Varying an antibody against the RimM PRC barrel

A leucine sits in a short loop between two strands, with a glutamate just before it and two arginines just after. It belongs to our target, the PRC barrel domain of ribosome maturation factor RimM from Prochlorococcus marinus.

Target sequence: EGEFHLLDLVGLEARLQAEGPAIGHVIDLTTAGNDLLEIELLTGRRVLVPFVEAIVPEVQLNQGWLRLTPPPGL

Starting antibody Fv: VH: QVQLVQSGAEVKKPGASVKVSCKASGYSFIDSAFHWVRQAPGQGLEWMGRINIERNRIKYAPRLQDRVTMTRDTSTSTVYMELSSLRSEDTAVYYCARQERDEPDKEYWGQGTTVTVSS VL: DVVMTQSPLSLPVTLGQPASISCKSSQSLQEYFGVTGLNWFQQRPGQSPRRLIYEVSKRDSGVPDRFSGSGSGTDFTLKISRVEAEDVGVYYCMQLNQLPGTFGQGTRLEIK

This is the structural model for those sequences.
Amino acid sequence: EGEFHLLDLVGLEARLQAEGPAIGHVIDLTTAGNDLLEIELLTGRRVLVPFVEAIVPEVQLNQGWLRLTPPPGL
Amino acid sequence: QVQLVQSGAEVKKPGASVKVSCKASGYSFIDSAFHWVRQAPGQGLEWMGRINIERNRIKYAPRLQDRVTMTRDTSTSTVYMELSSLRSEDTAVYYCARQERDEPDKEYWGQGTTVTVSS
Amino acid sequence: DVVMTQSPLSLPVTLGQPASISCKSSQSLQEYFGVTGLNWFQQRPGQSPRRLIYEVSKRDSGVPDRFSGSGSGTDFTLKISRVEAEDVGVYYCMQLNQLPGTFGQGTRLEIK
């Protein structure tokens, strides 16, 4: 369950809502210690996002996006 | 020293295509993203799209997506923008701009390429 | 599309005096991970654009500290604390918080 290659996440759109616009896309993964998604925002700014259910509650490989719930205050 | 050198001015007829190049020098090309922006005579700036070099990810302005193609050649550190089915309103100066992954406070611009579309 | 509206469109300023340029977006520019994709550019006569400010208030490398940006939501401001002769040009705000990226119409700063 939830099985997919982590490399399959690269290229996915990042969205705050399933039916919302993209706010960025996944450009890489970092697995040293913790699984982190490197997300490039539309501005080109790159942010590291923990790949945990609380922050990335939904991944839709067939549709080409994942949904983020950024933590408060960050 | 980072520099972006764009190809020379072009004069085209309506219906033709133009391909503008933007050659990067200096620090790592692979870690960059490039924007294309155009400016019609006497007017402001219009964003055309963005390409991430490492993963070859491209986002086009929706108004142009059917006519614009952005590509890159990592062996020559060059990005390209091709605009097809040219119209007179495509007459503009076309700029490339480069952003570095690890230096968000730096953005580099090419000198611009004038494309004139005349019947 | 998000419409970016600048005011004033023409801004004559006396050397050494402050200048302020307003940029309003037609939709709120939502902050993501501490980032709002609102930038300011300067285009001197005959030159390519140059980014001055990114993410609302952060200065690009080499940009003098007399330039500052502020704002949130729909209202953003670029300030120049003491205008110098080299500041002549057209200033643009730009959002890339939502596709497509969009620029304001520009503010022409001139020394009077």

All structures and binding effects here are computed, not measured. HC and LC mark the antibody's heavy and light chains, each numbered sequentially. Every variant is compared with the template, the best design so far.

We begin with HC N52Y. The starting design has no reliable pose, so the asparagine's contacts are unknown. For predicted binding, the mutation is inconsequential. The tyrosine lies against target H25 and E40 without evident benefit, and the template stays.

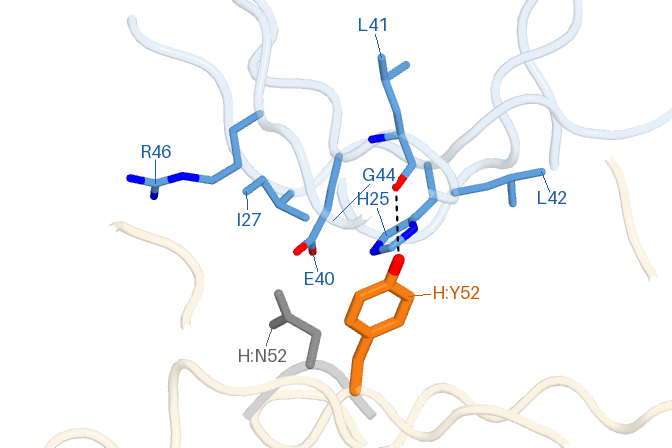
HC N52Y near target H25 and E40, with the old side chain gray, the new one orange and target residues blue. Each close-up shows one of several predicted models, with close polar atoms joined by dashes; the discussion ignores those that don't recur across predictions.

LC E55A/L96Q removes a charge and makes a leucine polar, again at positions with unknown contacts. With these mutations, binding is expected to weaken. The variant cannot be placed reliably either, so no contact explains the loss.

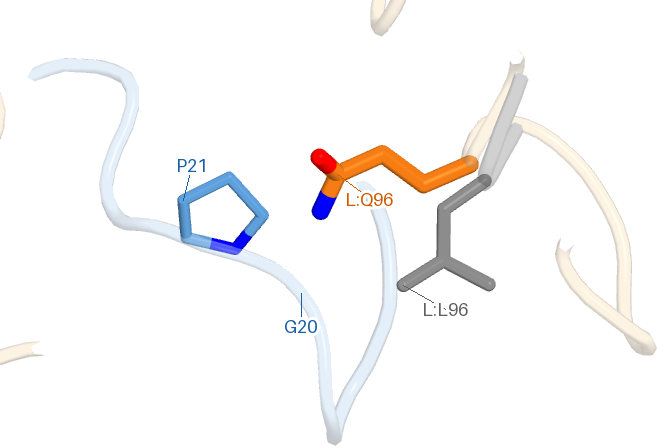
LC L96Q near target G20 and P21, with the old binder laid onto the new pose.

Next, HC R101K/LC G37A changes two more residues with no established partners. The computed outcome is a decline. The pose remains uncertain, leaving the cause open.

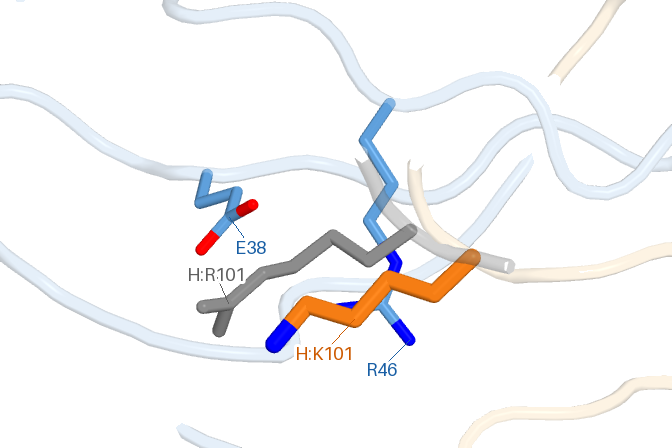
HC R101K near target E38 and R46.

HC R57I replaces an arginine in CDR-H2 whose contacts are also unknown. The affinity prediction goes up. The isoleucine rests on target G11 and H25. Glycine leaves the strand's backbone accessible, and a compact hydrophobic side chain probably covers it better than a long, charged one. This variant becomes the template.

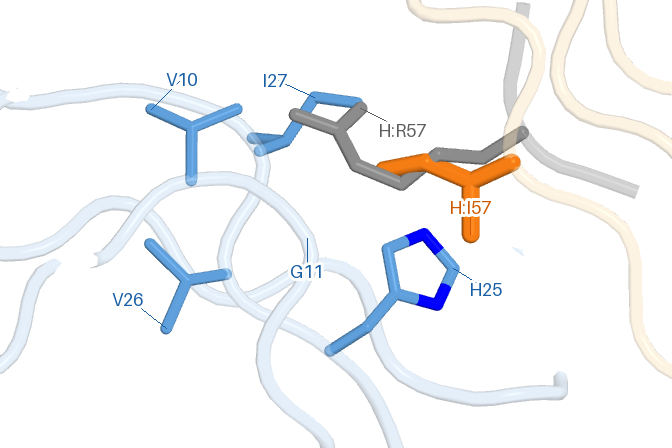
HC R57I near target G11 and H25.

In HC R50H/LC L99A, the outgoing arginine forms a salt bridge with target E40 and a hydrogen bond to the backbone of target L42. The leucine shares a backbone hydrogen bond with target A22. Modelled binding rises sharply, and both mutations are carried forward. The histidine touches target L42, the alanine keeps the backbone bond, and HC N52 gains contact with target E40, while HC Q99 loses its bond to target T43. These contacts do not explain so large a gain, and neither mutation can take sole credit.

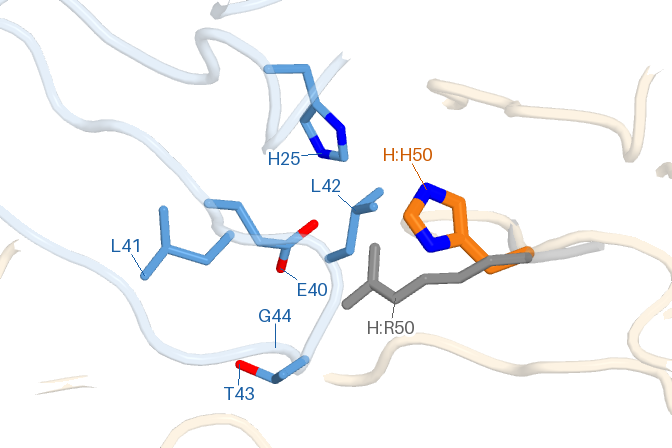
HC R50H near target E40 and L42.

HC H50F/LC Y32F alters the histidine on target L42 and a tyrosine lying against target L16, I23 and L41. The pair makes little difference to predicted binding. Both phenylalanines keep those contacts, with HC F50 adding target H25 and LC F32 adding target L68. Nearby, LC F33 trades target L68 and P70 for P71, so packing may simply be redistributed.

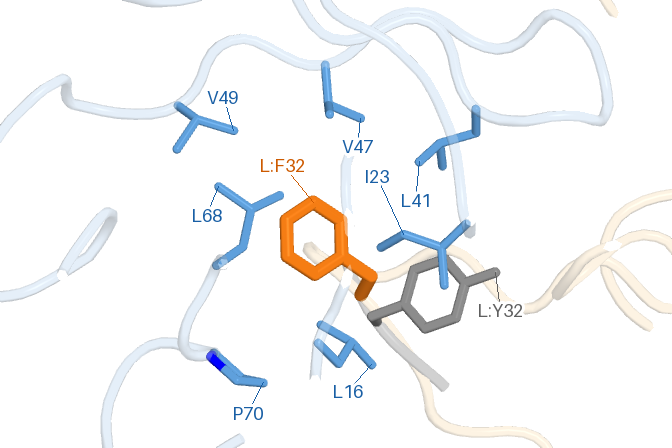
LC Y32F near target L16, I23, L41 and L68.

In HC N52S/I57M, the asparagine starts out touching and hydrogen bonding to target E40, and the isoleucine covers target G11, H25 and I27. If both are replaced, binding is predicted to weaken. Serine keeps the bond but not the packing, methionine exchanges target I27 for V10, and LC F33 loses target L74. Either the smaller serine or the more flexible methionine could loosen the fit.

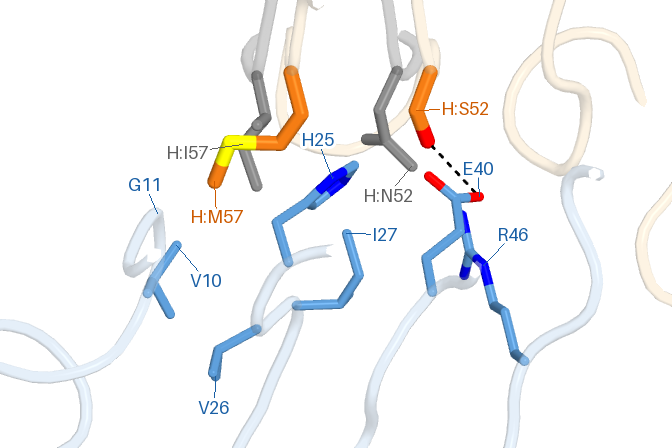
HC N52S/I57M near target V10, G11, H25, I27 and E40.

HC N52Y returns, now on a template where the asparagine bonds to target E40. The result is a decline in computed binding. The tyrosine touches target I27, E40 and R46, and both it and the HC D31 backbone bond to that arginine. The hydrogen bond to target E40 is gone, however. A short polar residue seems to suit this pose, a preference the poorly defined starting complex may have hidden.

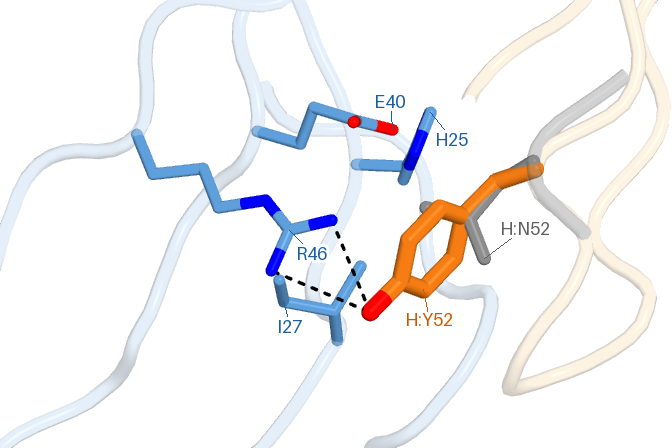
HC N52Y near target I27, E40 and R46.

LC V35L/E55D changes a valine touching target L41 and R45, and a glutamate paired with that same arginine. The affinity prediction is flat. Leucine retains only target R45, and the shorter aspartate has no lasting partner. New contacts elsewhere, including a salt bridge from HC E54 to target R46, may compensate.

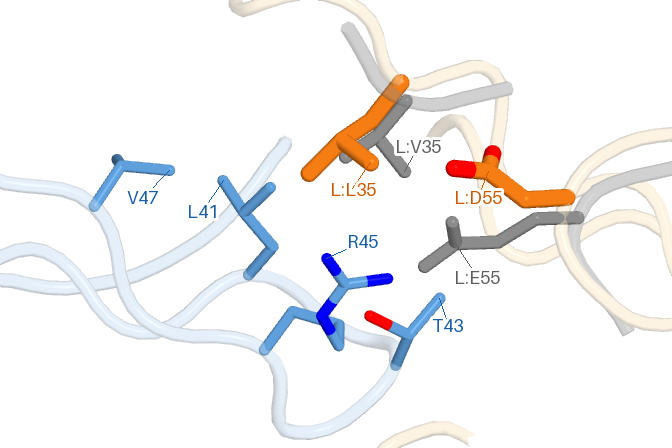
LC V35L/E55D near target L41 and R45.

LC Y32T/K58E replaces the tyrosine on target L16, I23 and L41, along with a lysine close to the like charge of target R45. Modelled binding stays level. Threonine reaches only target I23, and the glutamate makes no stable contact. LC Q30 picks up target L16, while HC H50 loses target L42. Reduced repulsion might balance the reduced packing.

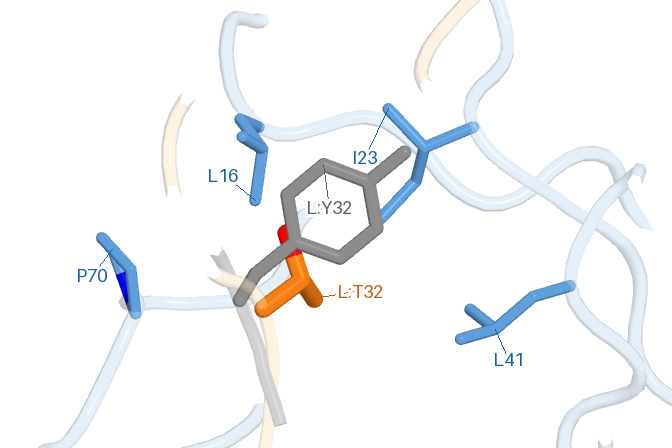
LC Y32T near target L16, I23 and L41.

HC E54F/LC N97Y puts aromatic rings where the old residues only graze target R46 and I23, respectively. For predicted binding, this is harmful. Neither ring makes more than glancing contact. Meanwhile LC Y32 loses target L41, and LC F33 loses a backbone hydrogen bond with target L74. The added bulk may disturb its neighbours while offering little in return.

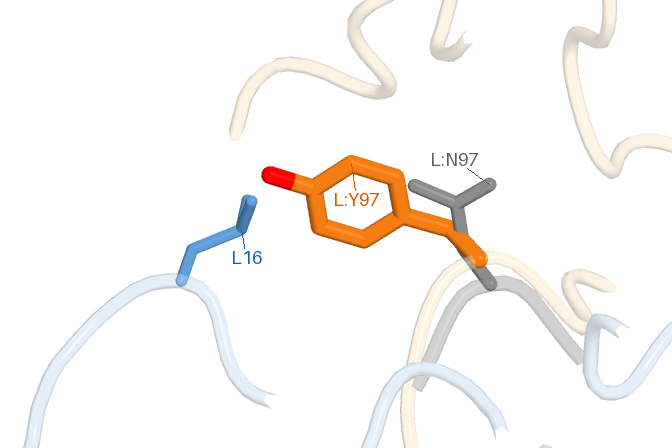
LC N97Y near target L16.

HC H50R/LC Y32I revisits the histidine on target L42 and the tyrosine on target L16, I23 and L41. With this pair, binding is expected to improve, and the variant becomes the template. The restored arginine regains its salt bridge with target E40 and its bond to the L42 backbone. Isoleucine keeps target L16 and I23, plausibly a good match for their aliphatic side chains, and HC K59 gains target A22 and H25. The benefit cannot be assigned to either mutation alone.

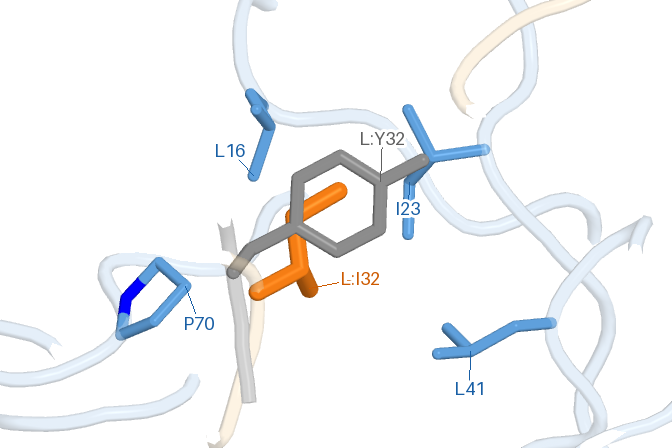
LC Y32I near target L16, I23 and L41.

HC R50V removes that arginine, with its links to target E40 and L42. The computed outcome is essentially no change. Valine only brushes target L42, and HC K59 loses target H25. The arginine's polar bonds may do little more than repay the cost of taking its charge out of water.

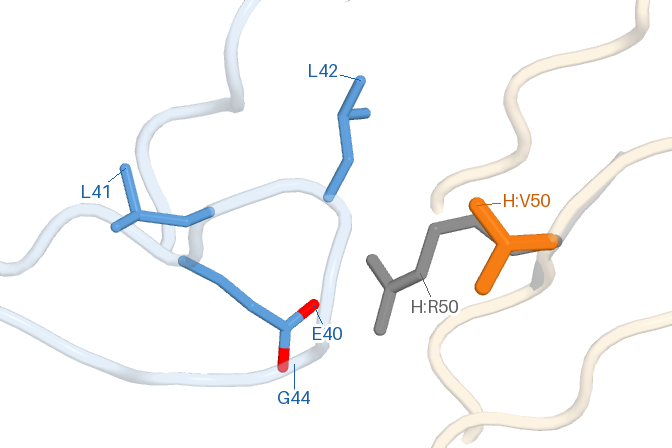
HC R50V near target E40 and L42.

In HC Q99Y/LC A99L, the glutamine initially bonds to the backbone of target T43, and the alanine to that of target A22. Predicted affinity holds steady. Tyrosine lies on target G44 and R45, and HC H35 takes over the bond to target T43. Leucine keeps the backbone bond and adds packing on target A22. Contacts lost by HC I57 and HC K59 may offset the gains.

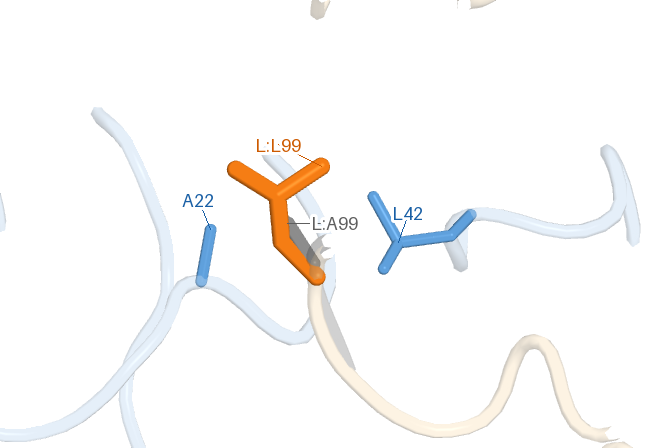
LC A99L near target A22 and L42.

LC E31S/Q98W changes a glutamate that skims target G73 and a glutamine resting on target P21. Modelled binding stays about the same. Serine hardly engages the target, while tryptophan spreads over target L16, P21 and I23. Other contacts shift both ways, including HC R55 losing target V10, which may be why the larger ring brings no net benefit.

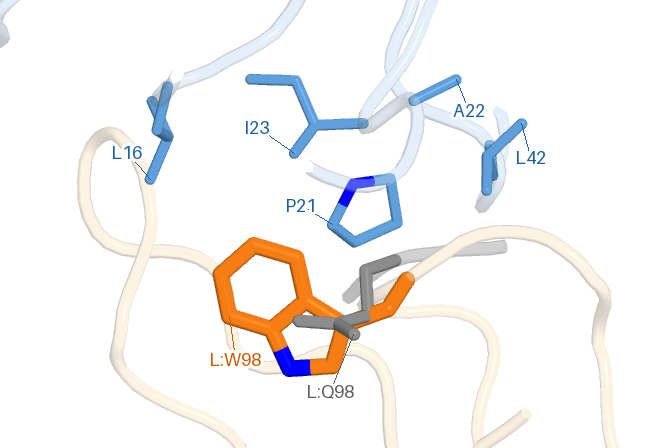
LC Q98W near target L16, P21 and I23.

The best design overall carries HC R57I/LC Y32I/LC L99A, with HC position 50 back at arginine. It is predicted to bind far better than the start, and its interface is modelled with confidence.

Final sequence: VH: QVQLVQSGAEVKKPGASVKVSCKASGYSFIDSAFHWVRQAPGQGLEWMGRINIERNIIKYAPRLQDRVTMTRDTSTSTVYMELSSLRSEDTAVYYCARQERDEPDKEYWGQGTTVTVSS VL: DVVMTQSPLSLPVTLGQPASISCKSSQSLQEIFGVTGLNWFQQRPGQSPRRLIYEVSKRDSGVPDRFSGSGSGTDFTLKISRVEAEDVGVYYCMQLNQAPGTFGQGTRLEIK

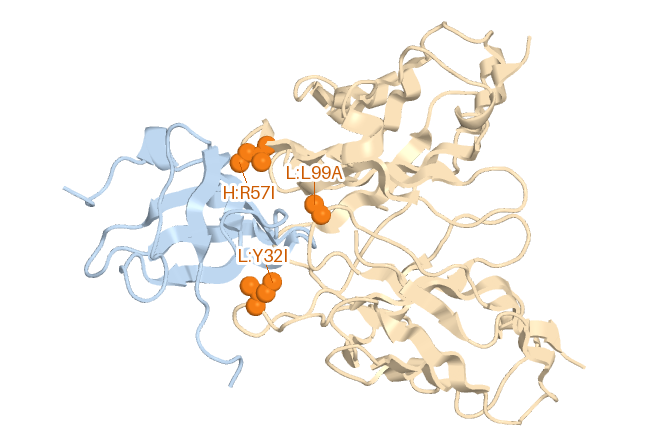
The final complex, with the target pale blue, the binder pale orange and side chains that differ from the start as orange spheres.

The predictions favor a binder that covers this target's nonpolar patches and places polar side chains beside them. The clearest preferences are isoleucine over arginine at HC 57, on target G11 and H25, and asparagine over tyrosine at HC 52 once it bonds to target E40. LC I32, on target L16 and I23, and the small LC A99, whose backbone pairs with target A22, are favored only as members of paired changes.

Other parts of the modelled interface are never varied. The aromatic LC F33 sits among target V47, V49, I55, P70 and P71, while the positive HC R55 and HC K59 pair with target D28 and E13, respectively. Not every salt bridge appears necessary, since HC 50 accepts valine in place of arginine.

The predictions argue against the combinations HC N52S/I57M, HC E54F/LC N97Y, LC E55A/L96Q and HC R101K/LC G37A. They favor preserving the existing fit over adding aromatic bulk, even when that bulk reaches more of the target.